# Reading a nanobody interface with a GIY-YIG protein, mutant by mutant

Our target was a GIY-YIG domain-containing protein from Rhizobiaceae. The site in question brought together helices, strands and loops, with aromatic and aliphatic side chains lying among charged ones. The binder was a nanobody. Every structure and every change in binding described here came from computer prediction, with nothing measured at the bench.

Target sequence: MAGYVYIVTNHKRGTLYIGVTSDLERRIFEHREGSTPGFASKYGCNRLVWYEEHLQIGTAIQREKSLKRWYREWKIELIEKMNPDWRDLYFQLW

Starting nanobody: QVQLVESGGALVQPGGSLRLSCAASGFSVSTGRWRWYRQAPGKEREWVAGIKAFPDITSYEDSVKGRFTISRDDARNTVYLQMNSLKPEDTAVYYCAKRSLRSPGDESDYWGQGTQVTVSS

Residues were numbered sequentially along each chain, without an antibody numbering scheme. All mutations were in the binder, and each mutant was compared with the parent sequence, meaning the best design up to that point.

## 1. P to L at position 104

We began in CDR3, with P to L at position 104. The starting nanobody could not be placed reliably on the target, so the proline's partners were unknown. Binding was evaluated for this mutation, which was predicted to hurt. The mutant's placement was also uncertain, leaving no contacts to explain the loss.

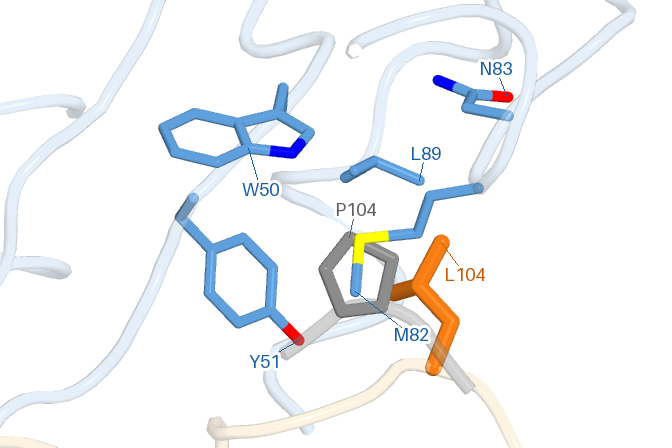
P to L at binder position 104, with the old side chain in gray, the new one in orange, and target W50, Y51, M82 and L89 in blue. In every panel, a dashed line is a polar contact in that particular model; the text counts only contacts that most of the models share.

## 2. R to K at position 102 and P to Y at position 104

This mutant combined R to K at position 102 with P to Y at position 104, two CDR3 sites without established contacts. The pair seemed unfavorable to predicted binding. No dependable complex emerged, and the blame could not be assigned to either mutation.

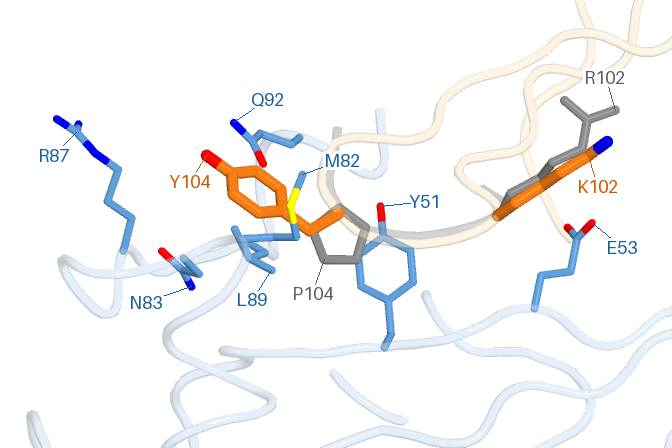
R to K at position 102 and P to Y at position 104, with target Y51, E53, M82 and L89.

## 3. F to H at position 27

In CDR1, F to H at position 27 replaced a ring whose partners were likewise unknown. With histidine introduced, predicted affinity held steady. The binding arrangement remained unresolved, and the parent sequence stayed.

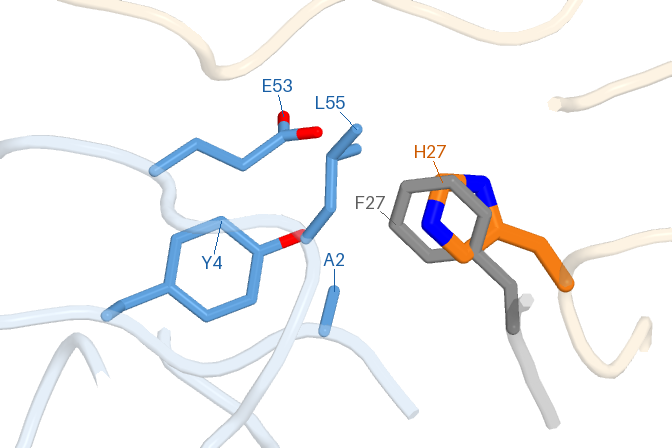
F to H at position 27, with target A2, Y4, E53 and L55.

## 4. P to M at position 104

Back in CDR3, still without a trustworthy view of the proline, came P to M at position 104. On evaluation, it hurt computed binding. There were no reliable contacts to consult, though a long side chain may have been a poor fit here.

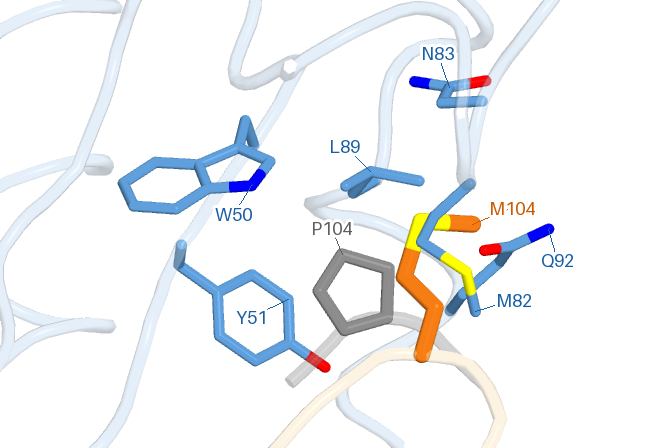
P to M at position 104, with target W50, Y51, M82 and L89.

## 5. F to L at position 27

F to L at position 27 put an aliphatic side chain in place of the unplaced CDR1 ring. In the prediction, it appeared unfavorable to binding. The complex stayed uncertain, but the contrast with histidine suggested a preference for a flat ring.

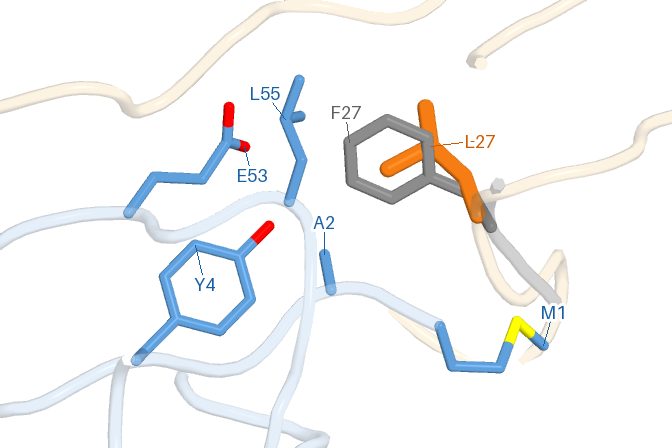
F to L at position 27, with target A2, Y4, E53 and L55.

## 6. K to R at position 52

In CDR2, K to R at position 52 exchanged one positive residue, its contacts undetermined, for another. With arginine introduced, predicted affinity rose, and this mutant became the parent sequence. The nanobody now had a credible position, with its R52 against target W94. Arginine's flat guanidinium group may have suited the indole ring better than lysine's amine did.

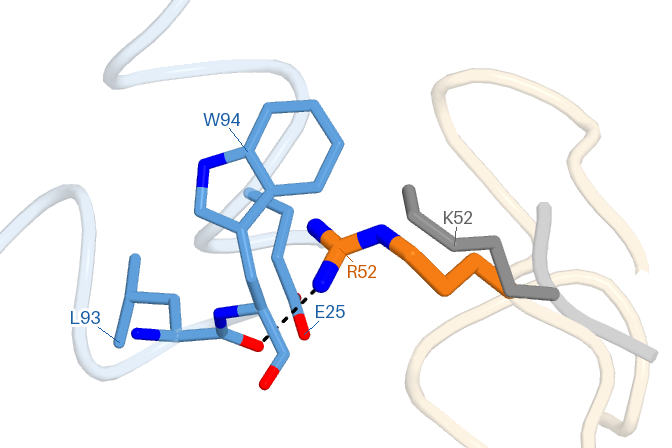
K to R at position 52, with target E25, L93 and W94.

## 7. F to E at position 54

F to E at position 54 removed a CDR2 ring that rested against target R26 and F29. Binding was evaluated for this mutation, which was predicted to hurt badly. The nanobody could no longer be placed with confidence, perhaps because a carboxylate could not replace the ring's broad nonpolar surface.

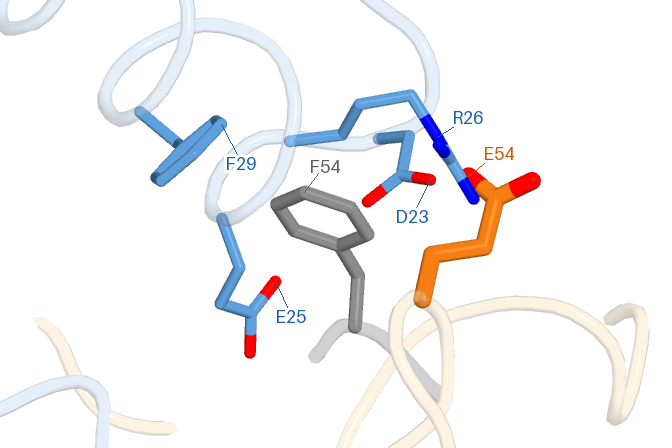
F to E at position 54, laid onto the earlier design's pose, with target D23, E25, R26 and F29.

## 8. P to R at position 55

Next door, P to R at position 55 replaced a proline lying against target W94. It seemed favorable to modelled binding and was carried forward. Binder R55 lay against target F29 instead. Its reach to that aromatic ring may have helped, as may freeing the backbone from proline's constraint.

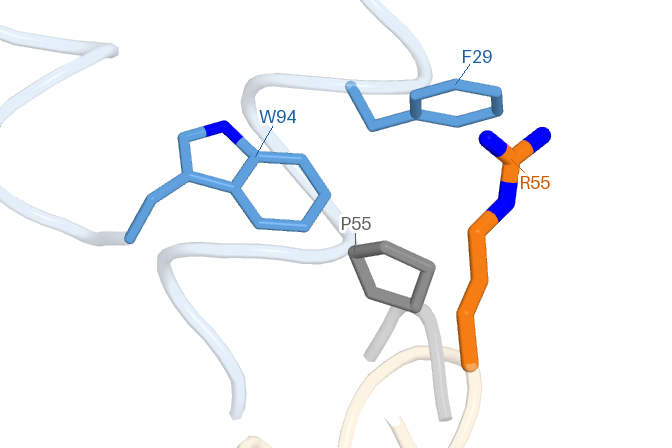
P to R at position 55, with target F29 and W94.

## 9. R to V at position 33 and E to Y at position 107

Here R to V at position 33 came with E to Y at position 107. The CDR1 arginine had touched target W94 and hydrogen-bonded to the backbone of target L93, while the CDR3 glutamate had bonded to target Y51. With both mutations introduced, predicted affinity rose sharply, giving a new parent sequence.

Binder V33 kept the contact with target W94, and binder Y107 hydrogen-bonded to target Q92. Elsewhere, binder R99 gained a hydrogen bond to the backbone of that glutamine, while the backbone of binder L101 lost one to target E53. A nonpolar neighbor for the tryptophan and rearranged CDR3 bonds were both plausible benefits, but neither mutation was tested alone.

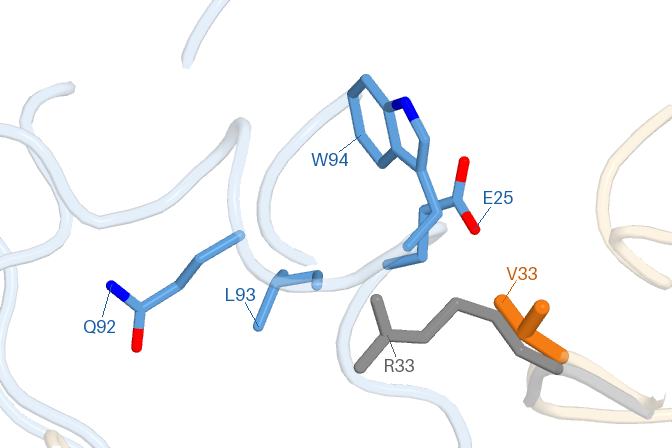
R to V at position 33, with target E25, Q92, L93 and W94.

## 10. R to P at position 52

R to P at position 52 removed an arginine that by now formed a salt bridge with target E25 as well as touching target W94. On evaluation, it severely hurt predicted binding. Proline still met the tryptophan, binder F54 joined it there, and binder R35 hydrogen-bonded to the tryptophan's backbone. These additions apparently could not make up for the salt bridge.

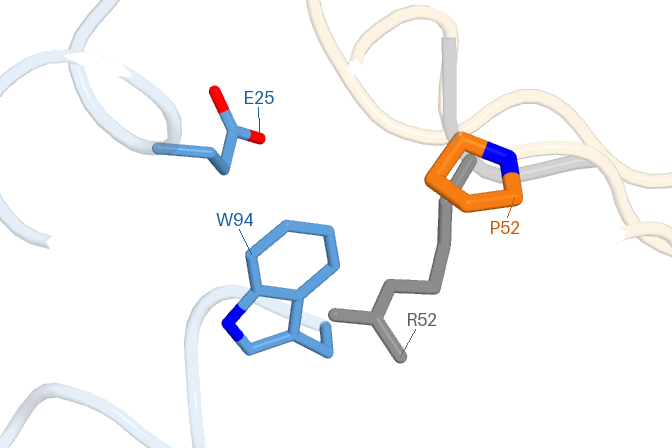
R to P at position 52, with target E25 and W94.

## 11. R to M at position 55 and S to Y at position 103

This mutant paired R to M at position 55 with S to Y at position 103. The arginine had leaned on target F29, and the CDR3 serine had just grazed target Y51. Together the mutations seemed inconsequential for computed binding, and neither was kept. Binder M55 only brushed target E25, whereas binder Y103 settled against target M82. A loss in one loop may have offset a gain in the other.

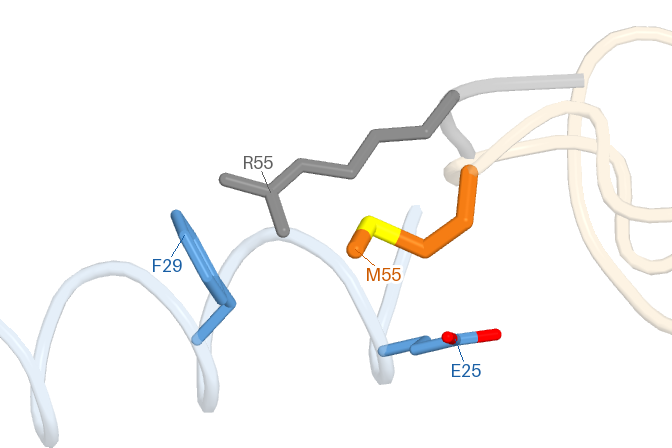
R to M at position 55, with target E25 and F29.

## 12. R to W at position 52

R to W at position 52 put a large aromatic where arginine had engaged target E25 and W94. With tryptophan introduced, predicted affinity fell steeply. It touched both residues but could form no salt bridge, and binder F54 lost contact with target E25. Bulk was apparently no substitute for the charge pair.

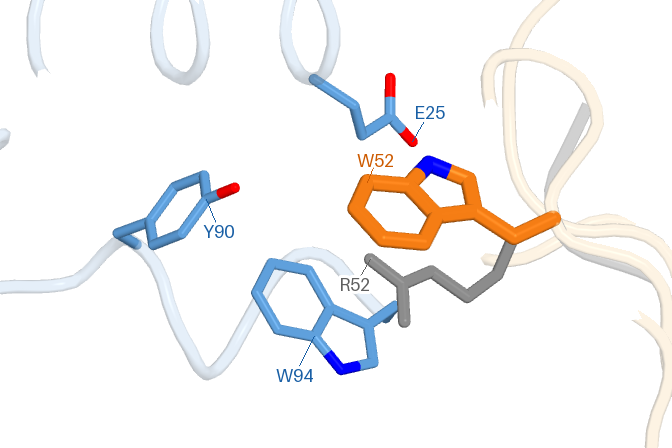
R to W at position 52, with target E25, Y90 and W94.

## 13. P to V at position 104

P to V at position 104 changed a proline now seen nestled against target W50, Y51 and L89. Binding was evaluated for valine, which neither helped nor hurt in the prediction, so proline stayed. Valine kept those partners and added target M82, while binder R99 reached target W94. Compact side chains may suit this patch, although the larger ones had been tested in a different parent sequence.

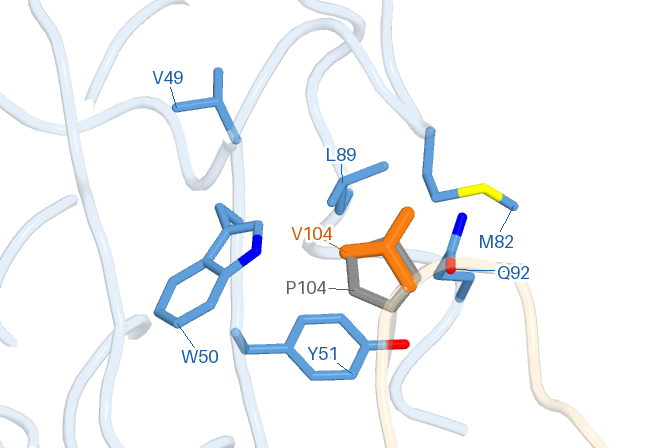
P to V at position 104, with target W50, Y51, M82 and L89.

## 14. R to Y at position 52

R to Y at position 52 again replaced the arginine spanning target E25 and W94. It seemed strongly unfavorable to predicted binding. Tyrosine retained both neighbors without the salt bridge. Since lysine had also ranked below arginine, this position probably needed positive charge and guanidinium shape together.

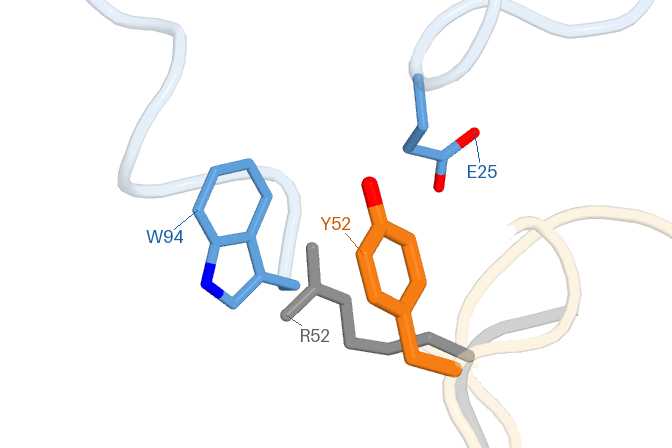
R to Y at position 52, with target E25 and W94.

## 15. V to Y at position 33

V to Y at position 33 enlarged the CDR1 residue touching target W94. With tyrosine introduced, modelled affinity held steady, and valine was retained. The ring met the same tryptophan, suggesting that there was room for extra size but little reward for it.

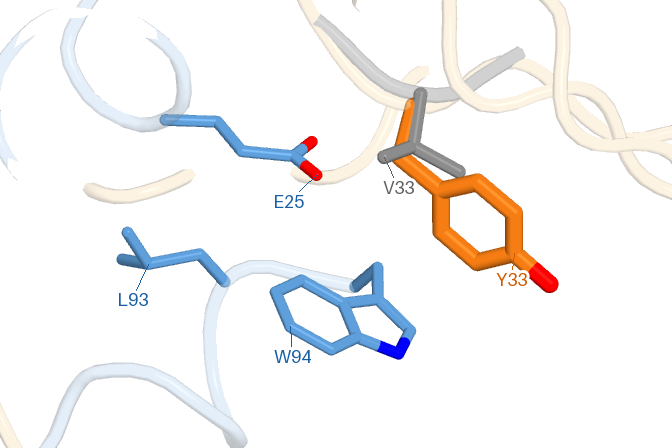
V to Y at position 33, with target E25, L93 and W94.

## 16. F to L at position 54

F to L at position 54 altered the side chain lying across target E25, R26 and F29. When evaluated, it hurt predicted binding. Leucine touched the same helical residues, so the contacts alone did not explain the decline. A flat ring may simply have fitted them more closely.

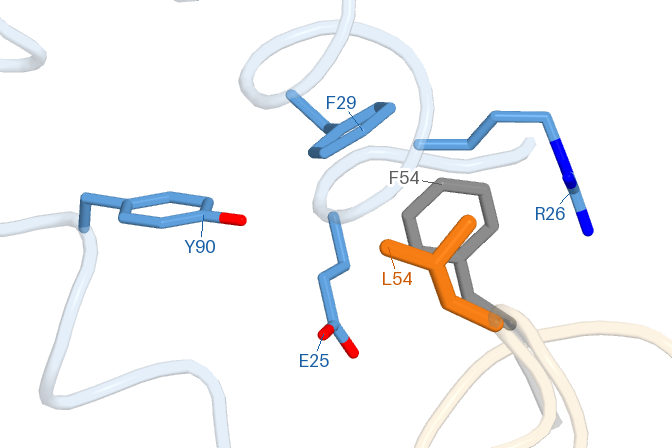
F to L at position 54, with target E25, R26 and F29.

## 17. F to E at position 54

F to E at position 54 returned in the current parent sequence, where the ring covered target E25, R26 and F29. It appeared highly unfavorable to computed binding. The glutamate touched target D23, bringing its negative charge close to both that residue and target E25. Binder R52 lost its salt bridge to E25, and binder R55 took one up. Repulsion probably compounded the loss of the ring.

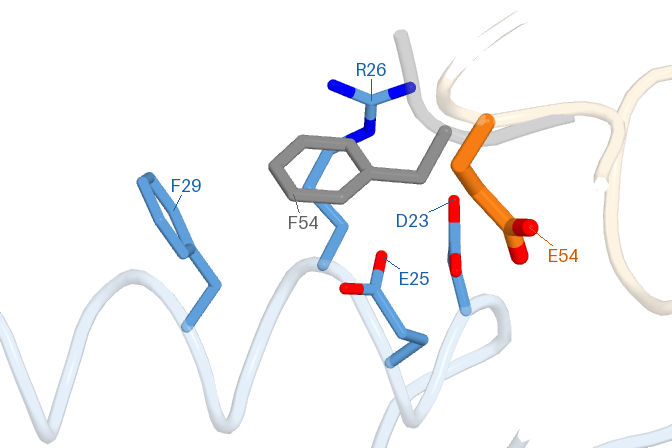
F to E at position 54, with target D23, E25, R26 and F29.

## 18. S to K at position 28

S to K at position 28 lengthened a CDR1 residue that scarcely reached target M1. With lysine introduced, predicted affinity was essentially unchanged, and serine stayed. Lysine made fuller contact with the methionine, but touching a possibly mobile chain end may have been worth little.

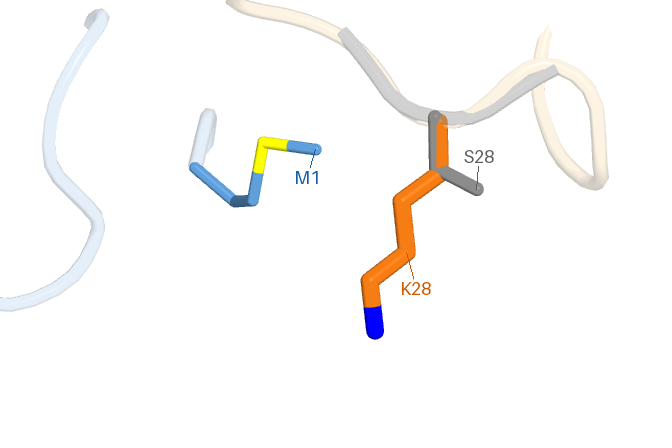
S to K at position 28, with target M1.

## 19. T to Y at position 31 and R to A at position 55

T to Y at position 31 came with R to A at position 55. The CDR1 threonine had contacted target D23, and the arginine target F29. Binding was evaluated for the pair, which was predicted to hurt. Binder Y31 covered target S22 and D23, and binder R99 reached target W94, but binder A55 had no lasting partner. Shortening residue 55 was a plausible cause, though the tyrosine could not be ruled out.

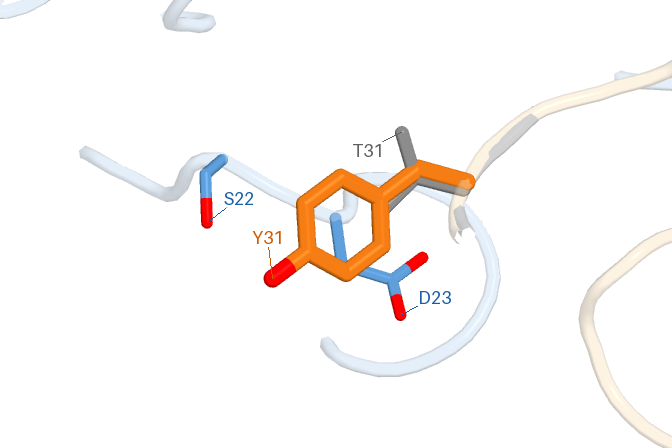
T to Y at position 31, with target S22 and D23.

## What this target wanted from a binder

The best design was mutant 9, with a confidently modelled interface and far better predicted binding than the start. It carried R to V at position 33, K to R at position 52, P to R at position 55 and E to Y at position 107.

Final nanobody: QVQLVESGGALVQPGGSLRLSCAASGFSVSTGVWRWYRQAPGKEREWVAGIRAFRDITSYEDSVKGRFTISRDDARNTVYLQMNSLKPEDTAVYYCAKRSLRSPGDYSDYWGQGTQVTVSS

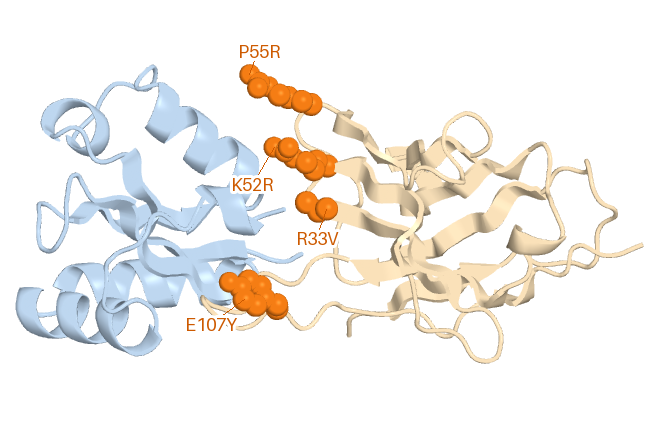
The final complex, with the target in pale blue, the binder in pale orange, and side chains that differ from the start as orange spheres.

The predictions spoke most clearly in CDR2. They favored arginine at binder position 52 to engage target E25 and W94, and phenylalanine at 54 against the helix bearing target E25, R26 and F29. At 55 they preferred arginine to proline. Elsewhere they accepted valine or tyrosine at 33 beside target W94, and compact proline or valine at 104 against target W50, Y51 and L89. More tentatively, they favored a ring at 27, where the final phenylalanine met target A2, E53 and L55.

CDR3 also supplied hydrogen bonds, from binder R99 and Y107 to target Q92, and from binder Y110 and the R102 backbone to target E53. Binder L101 added nonpolar contact with target Y4, L24 and L93, as did framework V2 with target L55. The individual value of these contacts was not isolated.

The predictions argued against replacing arginine at binder position 52, putting an acid at 54 near the target's own acids, or using leucine at 27 or 54. Long side chains at 104 also fared poorly in the starting design. Extra contacts often brought no predicted gain, and the favored side chains were those whose shape and charge matched their neighbors.